A nanobody against a Pseudomonadota HMA domain-containing protein

The starting design was a nanobody that sat against the helices and an adjoining loop of its target, an HMA domain-containing protein from Pseudomonadota. All structures were modeled, so every binding effect is a prediction, not a measurement.

Target: MITFHVNDMTCGHCAGLINKALKAIDDESKVTVDLERRLVSVVSTQSTIEDIRDAIAEAGYTPTSVEL

Starting design: QVQLVESGGGLVQAGGSLRLSCAASGRTEGRVSDGWFRQAPGKEREFVAVVTVKLGIIDYAHSVKGRFTISRDNAKNTVYLQMNSLKPEDTAVYYCAVKVRGEGGRYEEYWGQGTQVTVSS

Numbering is sequential along each chain, not antibody-style, and residues are the binder's unless marked as the target's. Framework F37 and F47 lay against target H13. CDR2 covered the helical target residues L17, K20 and E58, while CDR3 reached target A57, G60 and Y61. Each trial modified the reference, meaning the best design so far.

Trial 1 made V50L+I58N+R101P. V50 had touched target L17, the I58 backbone had hydrogen-bonded to target K20, and R101 had bonded to the target A57 backbone. Predicted affinity fell. The variant could not be placed reliably, leaving the cause open.

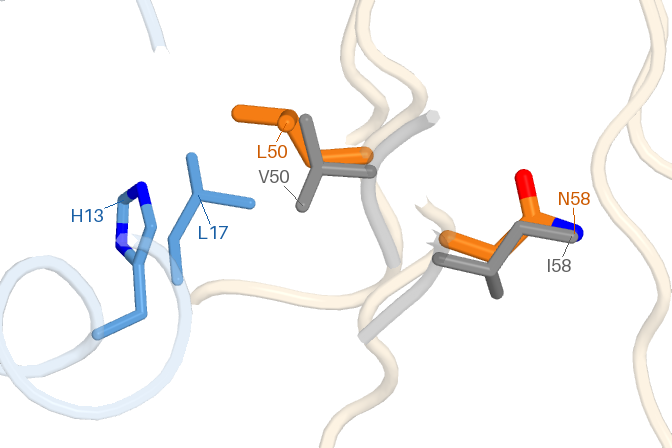
V50L+I58N near target H13 and L17, with old side chains gray, new ones orange and target residues blue. In every panel, a dashed line is a polar contact in that particular model; the discussion ignores those that don't recur across predictions.

Trial 2 made K54R+D59E+R101N. K54 had contacted target E58, D59 had formed a salt bridge with target K20, and R101 had bonded to target A57. Predicted affinity held about level, and the reference stayed. R54 gained a salt bridge to target E58 and E59 preserved the one to target K20, while N101 lost contact. Gains and losses may have canceled.

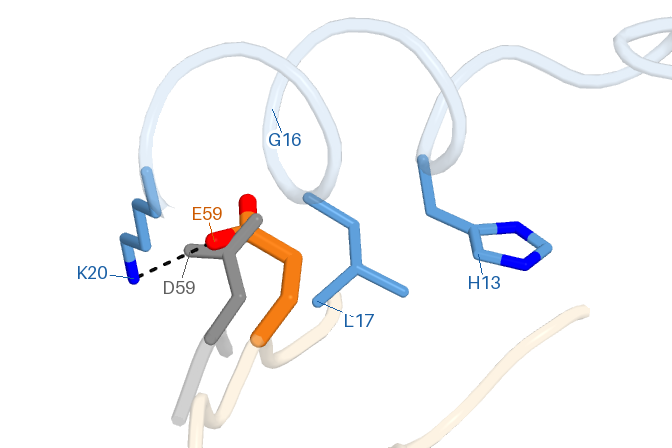
D59E near target H13, G16, L17 and K20.

Trial 3 combined V53S+K54L+D59Y+Y107S. V53 had grazed target E58, K54 had contacted it, D59 had paired with target K20, and Y107 had engaged target A57, G60 and Y61. The result was a fall in predicted affinity, with no dependable placement. Removing the salt bridge may have contributed.

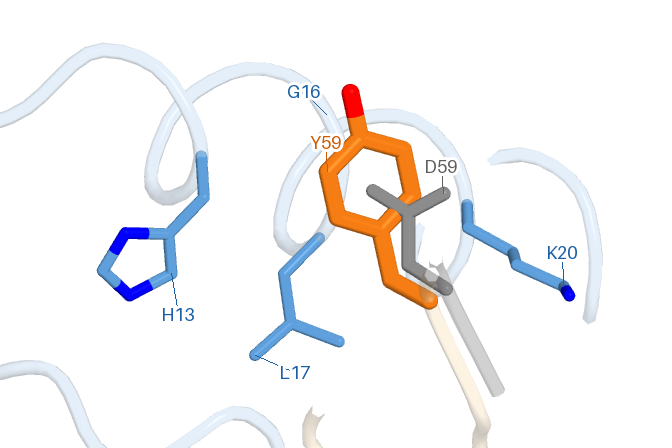
D59Y near target H13, G16, L17 and K20.

Trial 4 made T52I+I57V+E103R+Y107M. T52 had touched target L17, I57 had touched target L17 and K20, and E103 had no lasting contact. Y107 had hydrogen-bonded to the backbone of target A57 and Y61. Predicted affinity rose sharply, and this became the reference. I52 now covered target L17 and A59, L55 reached target A21, V57 retained target K20, and M107 rested on target G60, while R103 stayed free. Backbone hydrogen bonds to target E58 vanished along with the tyrosine's bonds, suggesting that better nonpolar packing outweighed them.

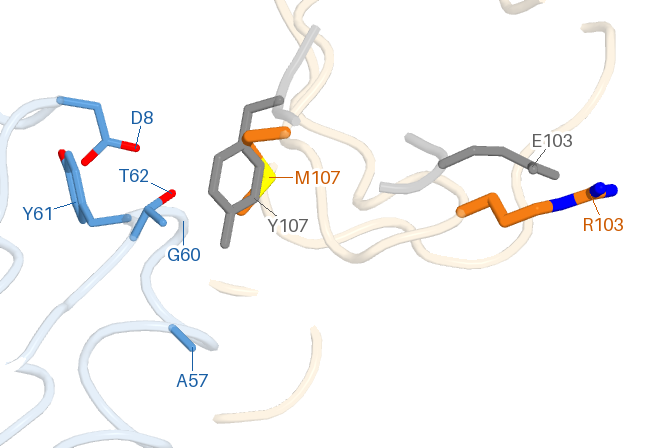
Y107M+E103R with target D8, A57, G60, Y61 and T62.

Trial 5 made V57N+R101E, where V57 had touched target K20 and R101 had bonded to the target A57 backbone. Predicted affinity fell steeply, and the binding mode became uncertain. Lost nonpolar contact or a new negative charge near target E58 could explain this.

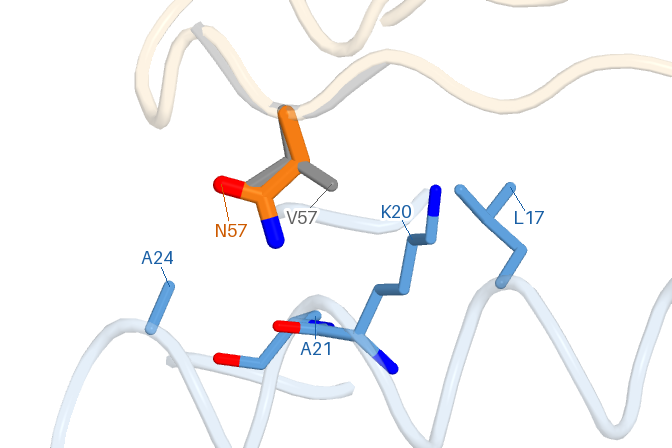
V57N overlaid on the reference pose, with target L17, K20, A21 and A24.

Trial 6 made R31I+V53I+I58L. Of these, only I58 had a steady contact, its backbone bond to target K20. Predicted affinity rose, and all three replacements were carried forward. L58 kept that bond, and I31 and I53 remained unengaged. Elsewhere, I52 reached target E58, M107 reached target A57, and R101 traded its hydrogen bond for a salt bridge to target E58, so the benefit may have been indirect.

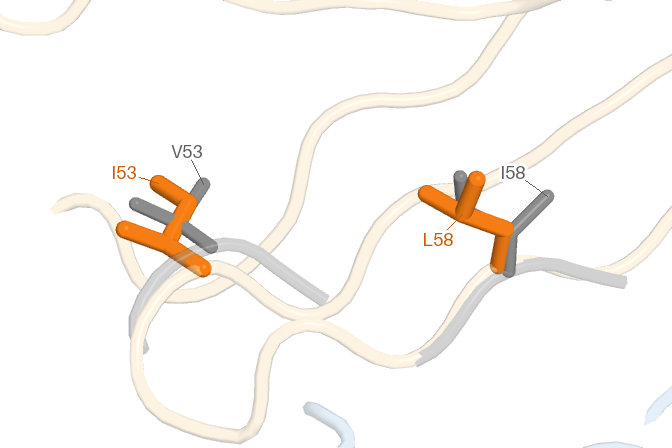
I58L+V53I, with no target residue close enough to draw.

Trial 7 made G56R+R101L. G56 had no regular partner, while R101 had paired with target E58. Predicted affinity rose, giving a new reference. Neither new side chain held a steady contact, although I52 gained target A21. The contacts did not clearly explain the rise, but the salt bridge appeared dispensable.

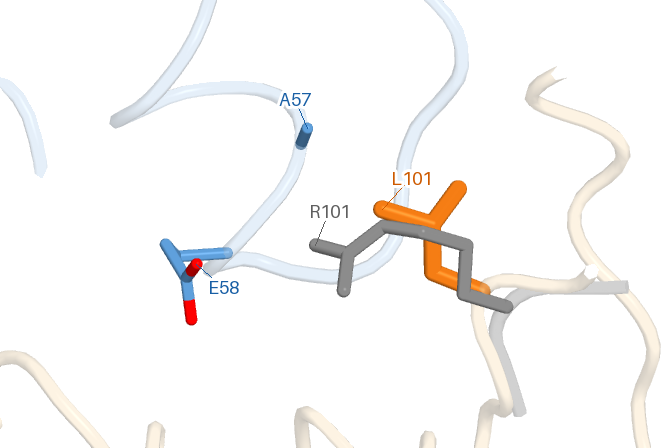
R101L with target A57 and E58.

Trial 8 combined K54E+L55W+L58I+D59S. K54 had touched target E58, L55 had nestled among target A21, A55 and E58, and L58 and D59 had held target K20. A large fall in predicted affinity followed, without a trustworthy complex. Charge repulsion, crowding by tryptophan and the lost salt bridge were all plausible causes.

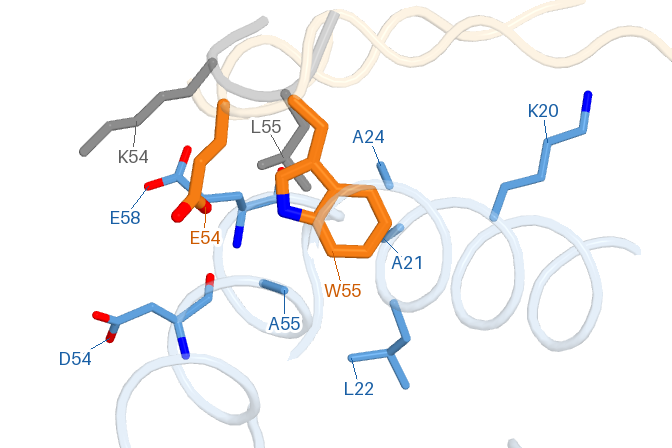
L55W+K54E overlaid on the reference pose, with target K20, A21, L22, A24, D54, A55 and E58.

Trial 9 made K54R+V57I+R103S+M107I. K54, V57 and M107 had touched target E58, K20 and G60 respectively, while R103 had been free. Predicted affinity fell. R54 formed a salt bridge with target E58, I57 added target A21 and A24, and I107 added target Y61. However, I52 lost target A21 and L55 lost target A55, contacts that perhaps mattered more.

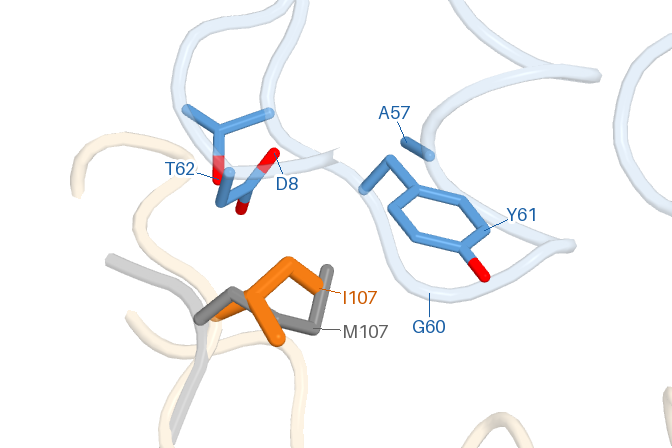
M107I with target D8, A57, G60, Y61 and T62.

Trial 10 made I52T+L58T+G105N. I52 had spanned target L17, A21, E58 and A59, L58 had bonded to target K20, and G105 had grazed target T62. This time predicted affinity fell. T58 and N105 preserved their contacts, but T52 retained only target E58. New backbone bonds from I53 and K54 to that residue apparently could not replace the lost packing.

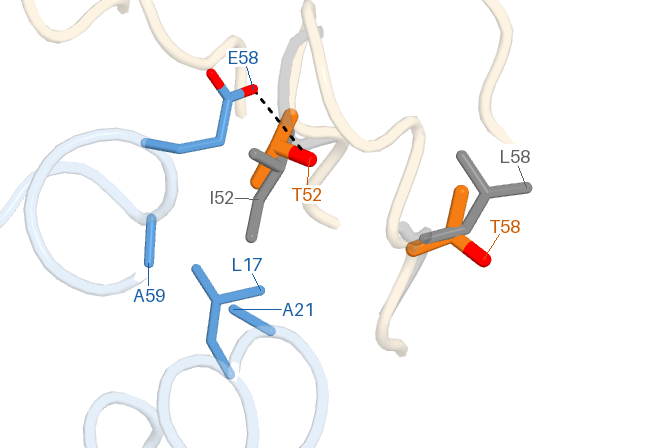
I52T+L58T with target L17, A21, E58 and A59.

Trial 11 combined S33H+L58W+D59Q+M107T. S33 had skimmed target E58, A59 and G60, L58 and D59 had held target K20, and M107 had touched target G60. Predicted affinity fell sharply. H33 hydrogen-bonded to target A59, Q59 to target H13, and T107 to target D8, G60 and T62, while W58 kept the backbone bond. Yet the salt bridge to target K20 disappeared, and I52 and L55 lost packing. Polar groups must shed water to bond, so the additions probably repaid little of that loss.

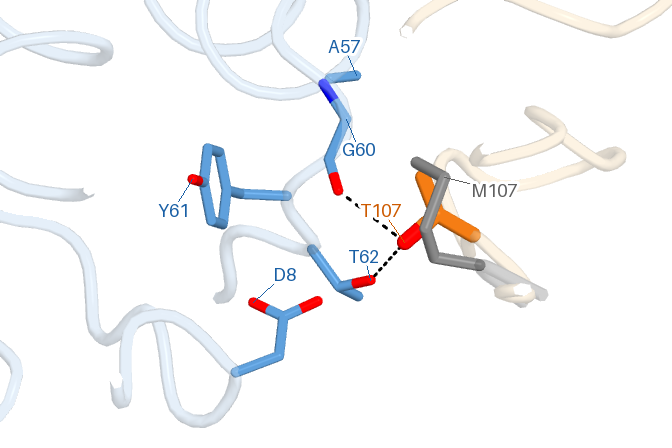
M107T with target D8, A57, G60, Y61 and T62.

Trial 12 made V32Y+V50L+K54N. V32 and K54 had lain against target E58, and V50 against target L17. Predicted affinity fell a long way. Those contacts survived, Y32 added target A57, and N54 hydrogen-bonded to target E58, so the contacts offered no explanation. V50L had also appeared in trial 1, but was never tested alone.

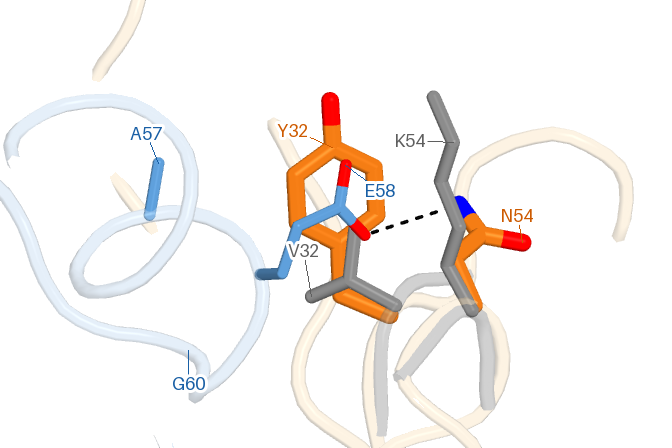
V32Y+K54N with target A57, E58 and G60.

Trial 13 made L55K+D59H+G105M. L55 had touched target A21, A55 and E58, D59 had paired with target K20, and G105 had brushed target T62. The fall in predicted affinity was large, and no clear binding mode emerged. Putting a charge among alanines while removing a salt bridge was probably costly.

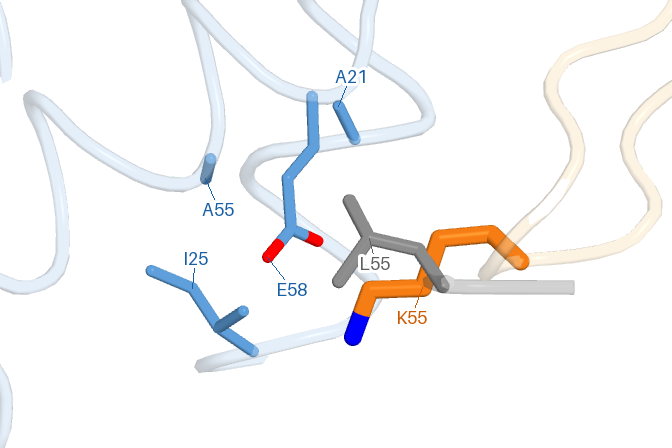
L55K with target A21, I25, A55 and E58.

Trial 14 made I52S+L55V, at positions that together had covered target L17, A21, A55, E58 and A59. Predicted affinity fell heavily. The placement was unreliable, but these shorter side chains, one of them polar, presumably left the nonpolar patch poorly filled.

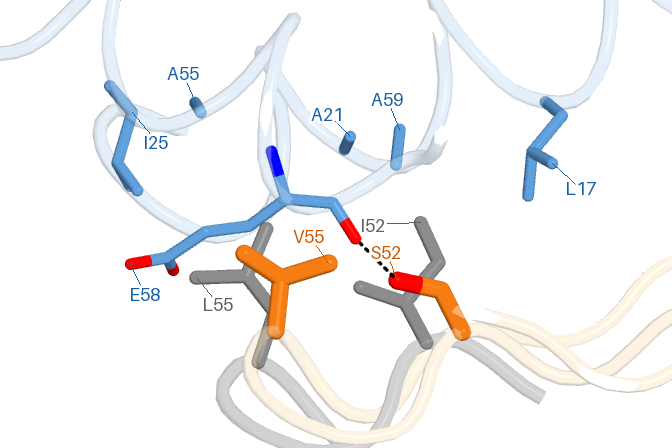
I52S+L55V with target L17, A21, I25, A55, E58 and A59.

Trial 15 made S33V+I52L+R56G. S33 had lightly met target E58 through G60, I52 had spanned target L17, A21, E58 and A59, and R56 had been free. Predicted affinity was essentially unchanged, so the reference stayed. V33 settled against target A59 and L52 kept target L17 and A59, though L55 lost target A55. Leucine seemed tolerable, perhaps with compensation from V33.

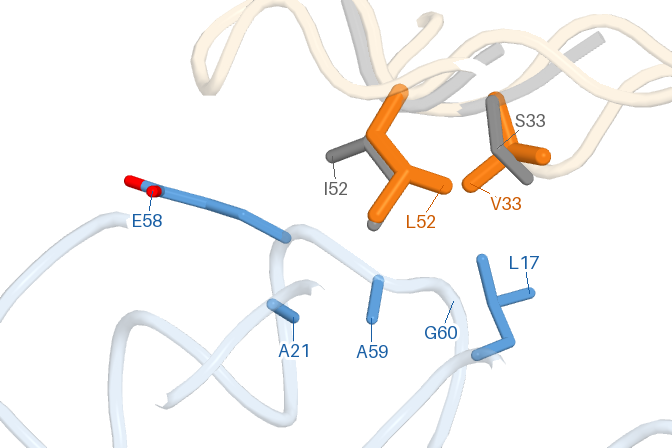
I52L+S33V with target L17, A21, E58, A59 and G60.

Trial 16 combined L58K+D59E+G105E+M107F. L58 and D59 had held target K20, G105 had grazed target T62, and M107 had touched target G60. Predicted affinity fell. The bonds to target K20 persisted and F107 added target Y61, but V32 lost target E58 and I52 lost target A21. A small shift in seating may have been responsible.

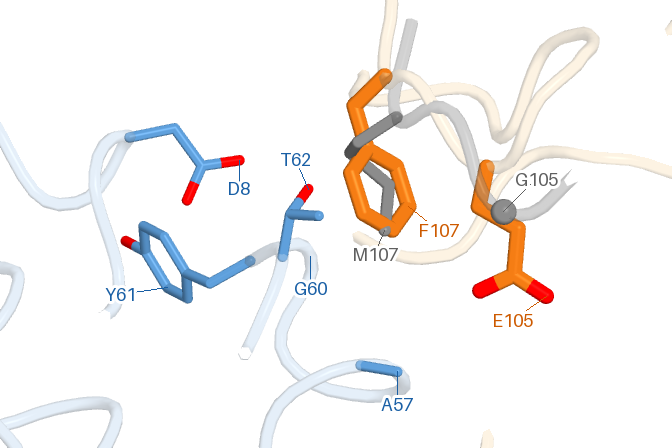
M107F+G105E with target D8, A57, G60, Y61 and T62.

Trial 17 made V32T+S33Q+K99E. V32 had touched target E58, S33 had skimmed target E58 through G60, and K99 had hydrogen-bonded to the target G60 backbone. Predicted affinity fell markedly, with no reliable placement. Glutamate cannot donate a hydrogen bond as lysine does, which may account for part of this large loss.

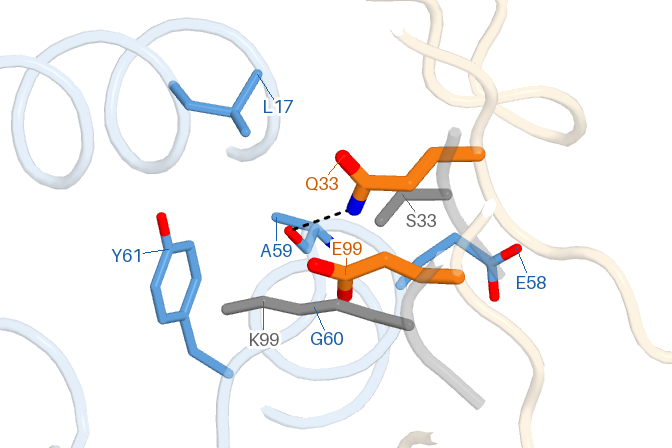
S33Q+K99E with target L17, E58, A59, G60 and Y61.

The best design came from trial 7. It carried R31I+T52I+V53I+G56R+I57V+I58L+R101L+E103R+Y107M, with a confidently modeled interface and predicted affinity far above the start.

Final design: QVQLVESGGGLVQAGGSLRLSCAASGRTEGIVSDGWFRQAPGKEREFVAVVIIKLRVLDYAHSVKGRFTISRDNAKNTVYLQMNSLKPEDTAVYYCAVKVLGRGGRMEEYWGQGTQVTVSS

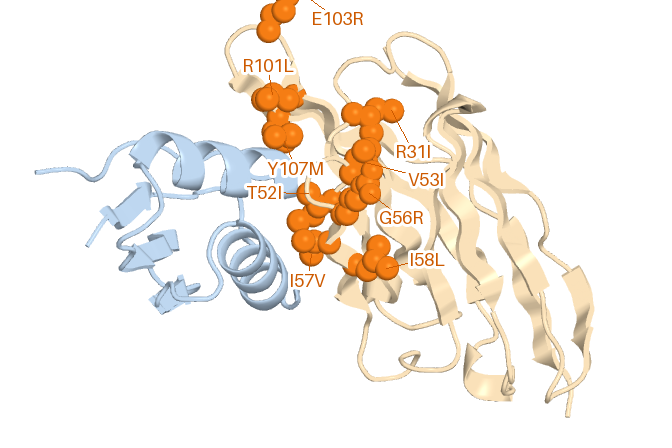
The final complex, with the target pale blue, the binder pale orange and side chains that differ from the start as orange spheres.

The predictions favored an aliphatic center, with isoleucine or perhaps leucine at binder position 52 and leucine at 55, covering target L17, A21, A55 and A59 and flanked by V50 and V57. Around it, the favored designs kept aromatic F37 and F47 against target H13, V32 and K54 against target E58, and K99 and flexible, nonpolar M107 at target G60. Target K20 was held by an acidic side chain at binder position 59 and by the backbone at 58.

Because replacements always came in groups, individual preferences remain inferences. The predictions argued against small polar residues at binder position 52, charge or a change of size at 55, losing the acid at 59, and reversing the charge at 99. Extra hydrogen bonds and salt bridges did not raise predicted affinity when the central packing was eroded.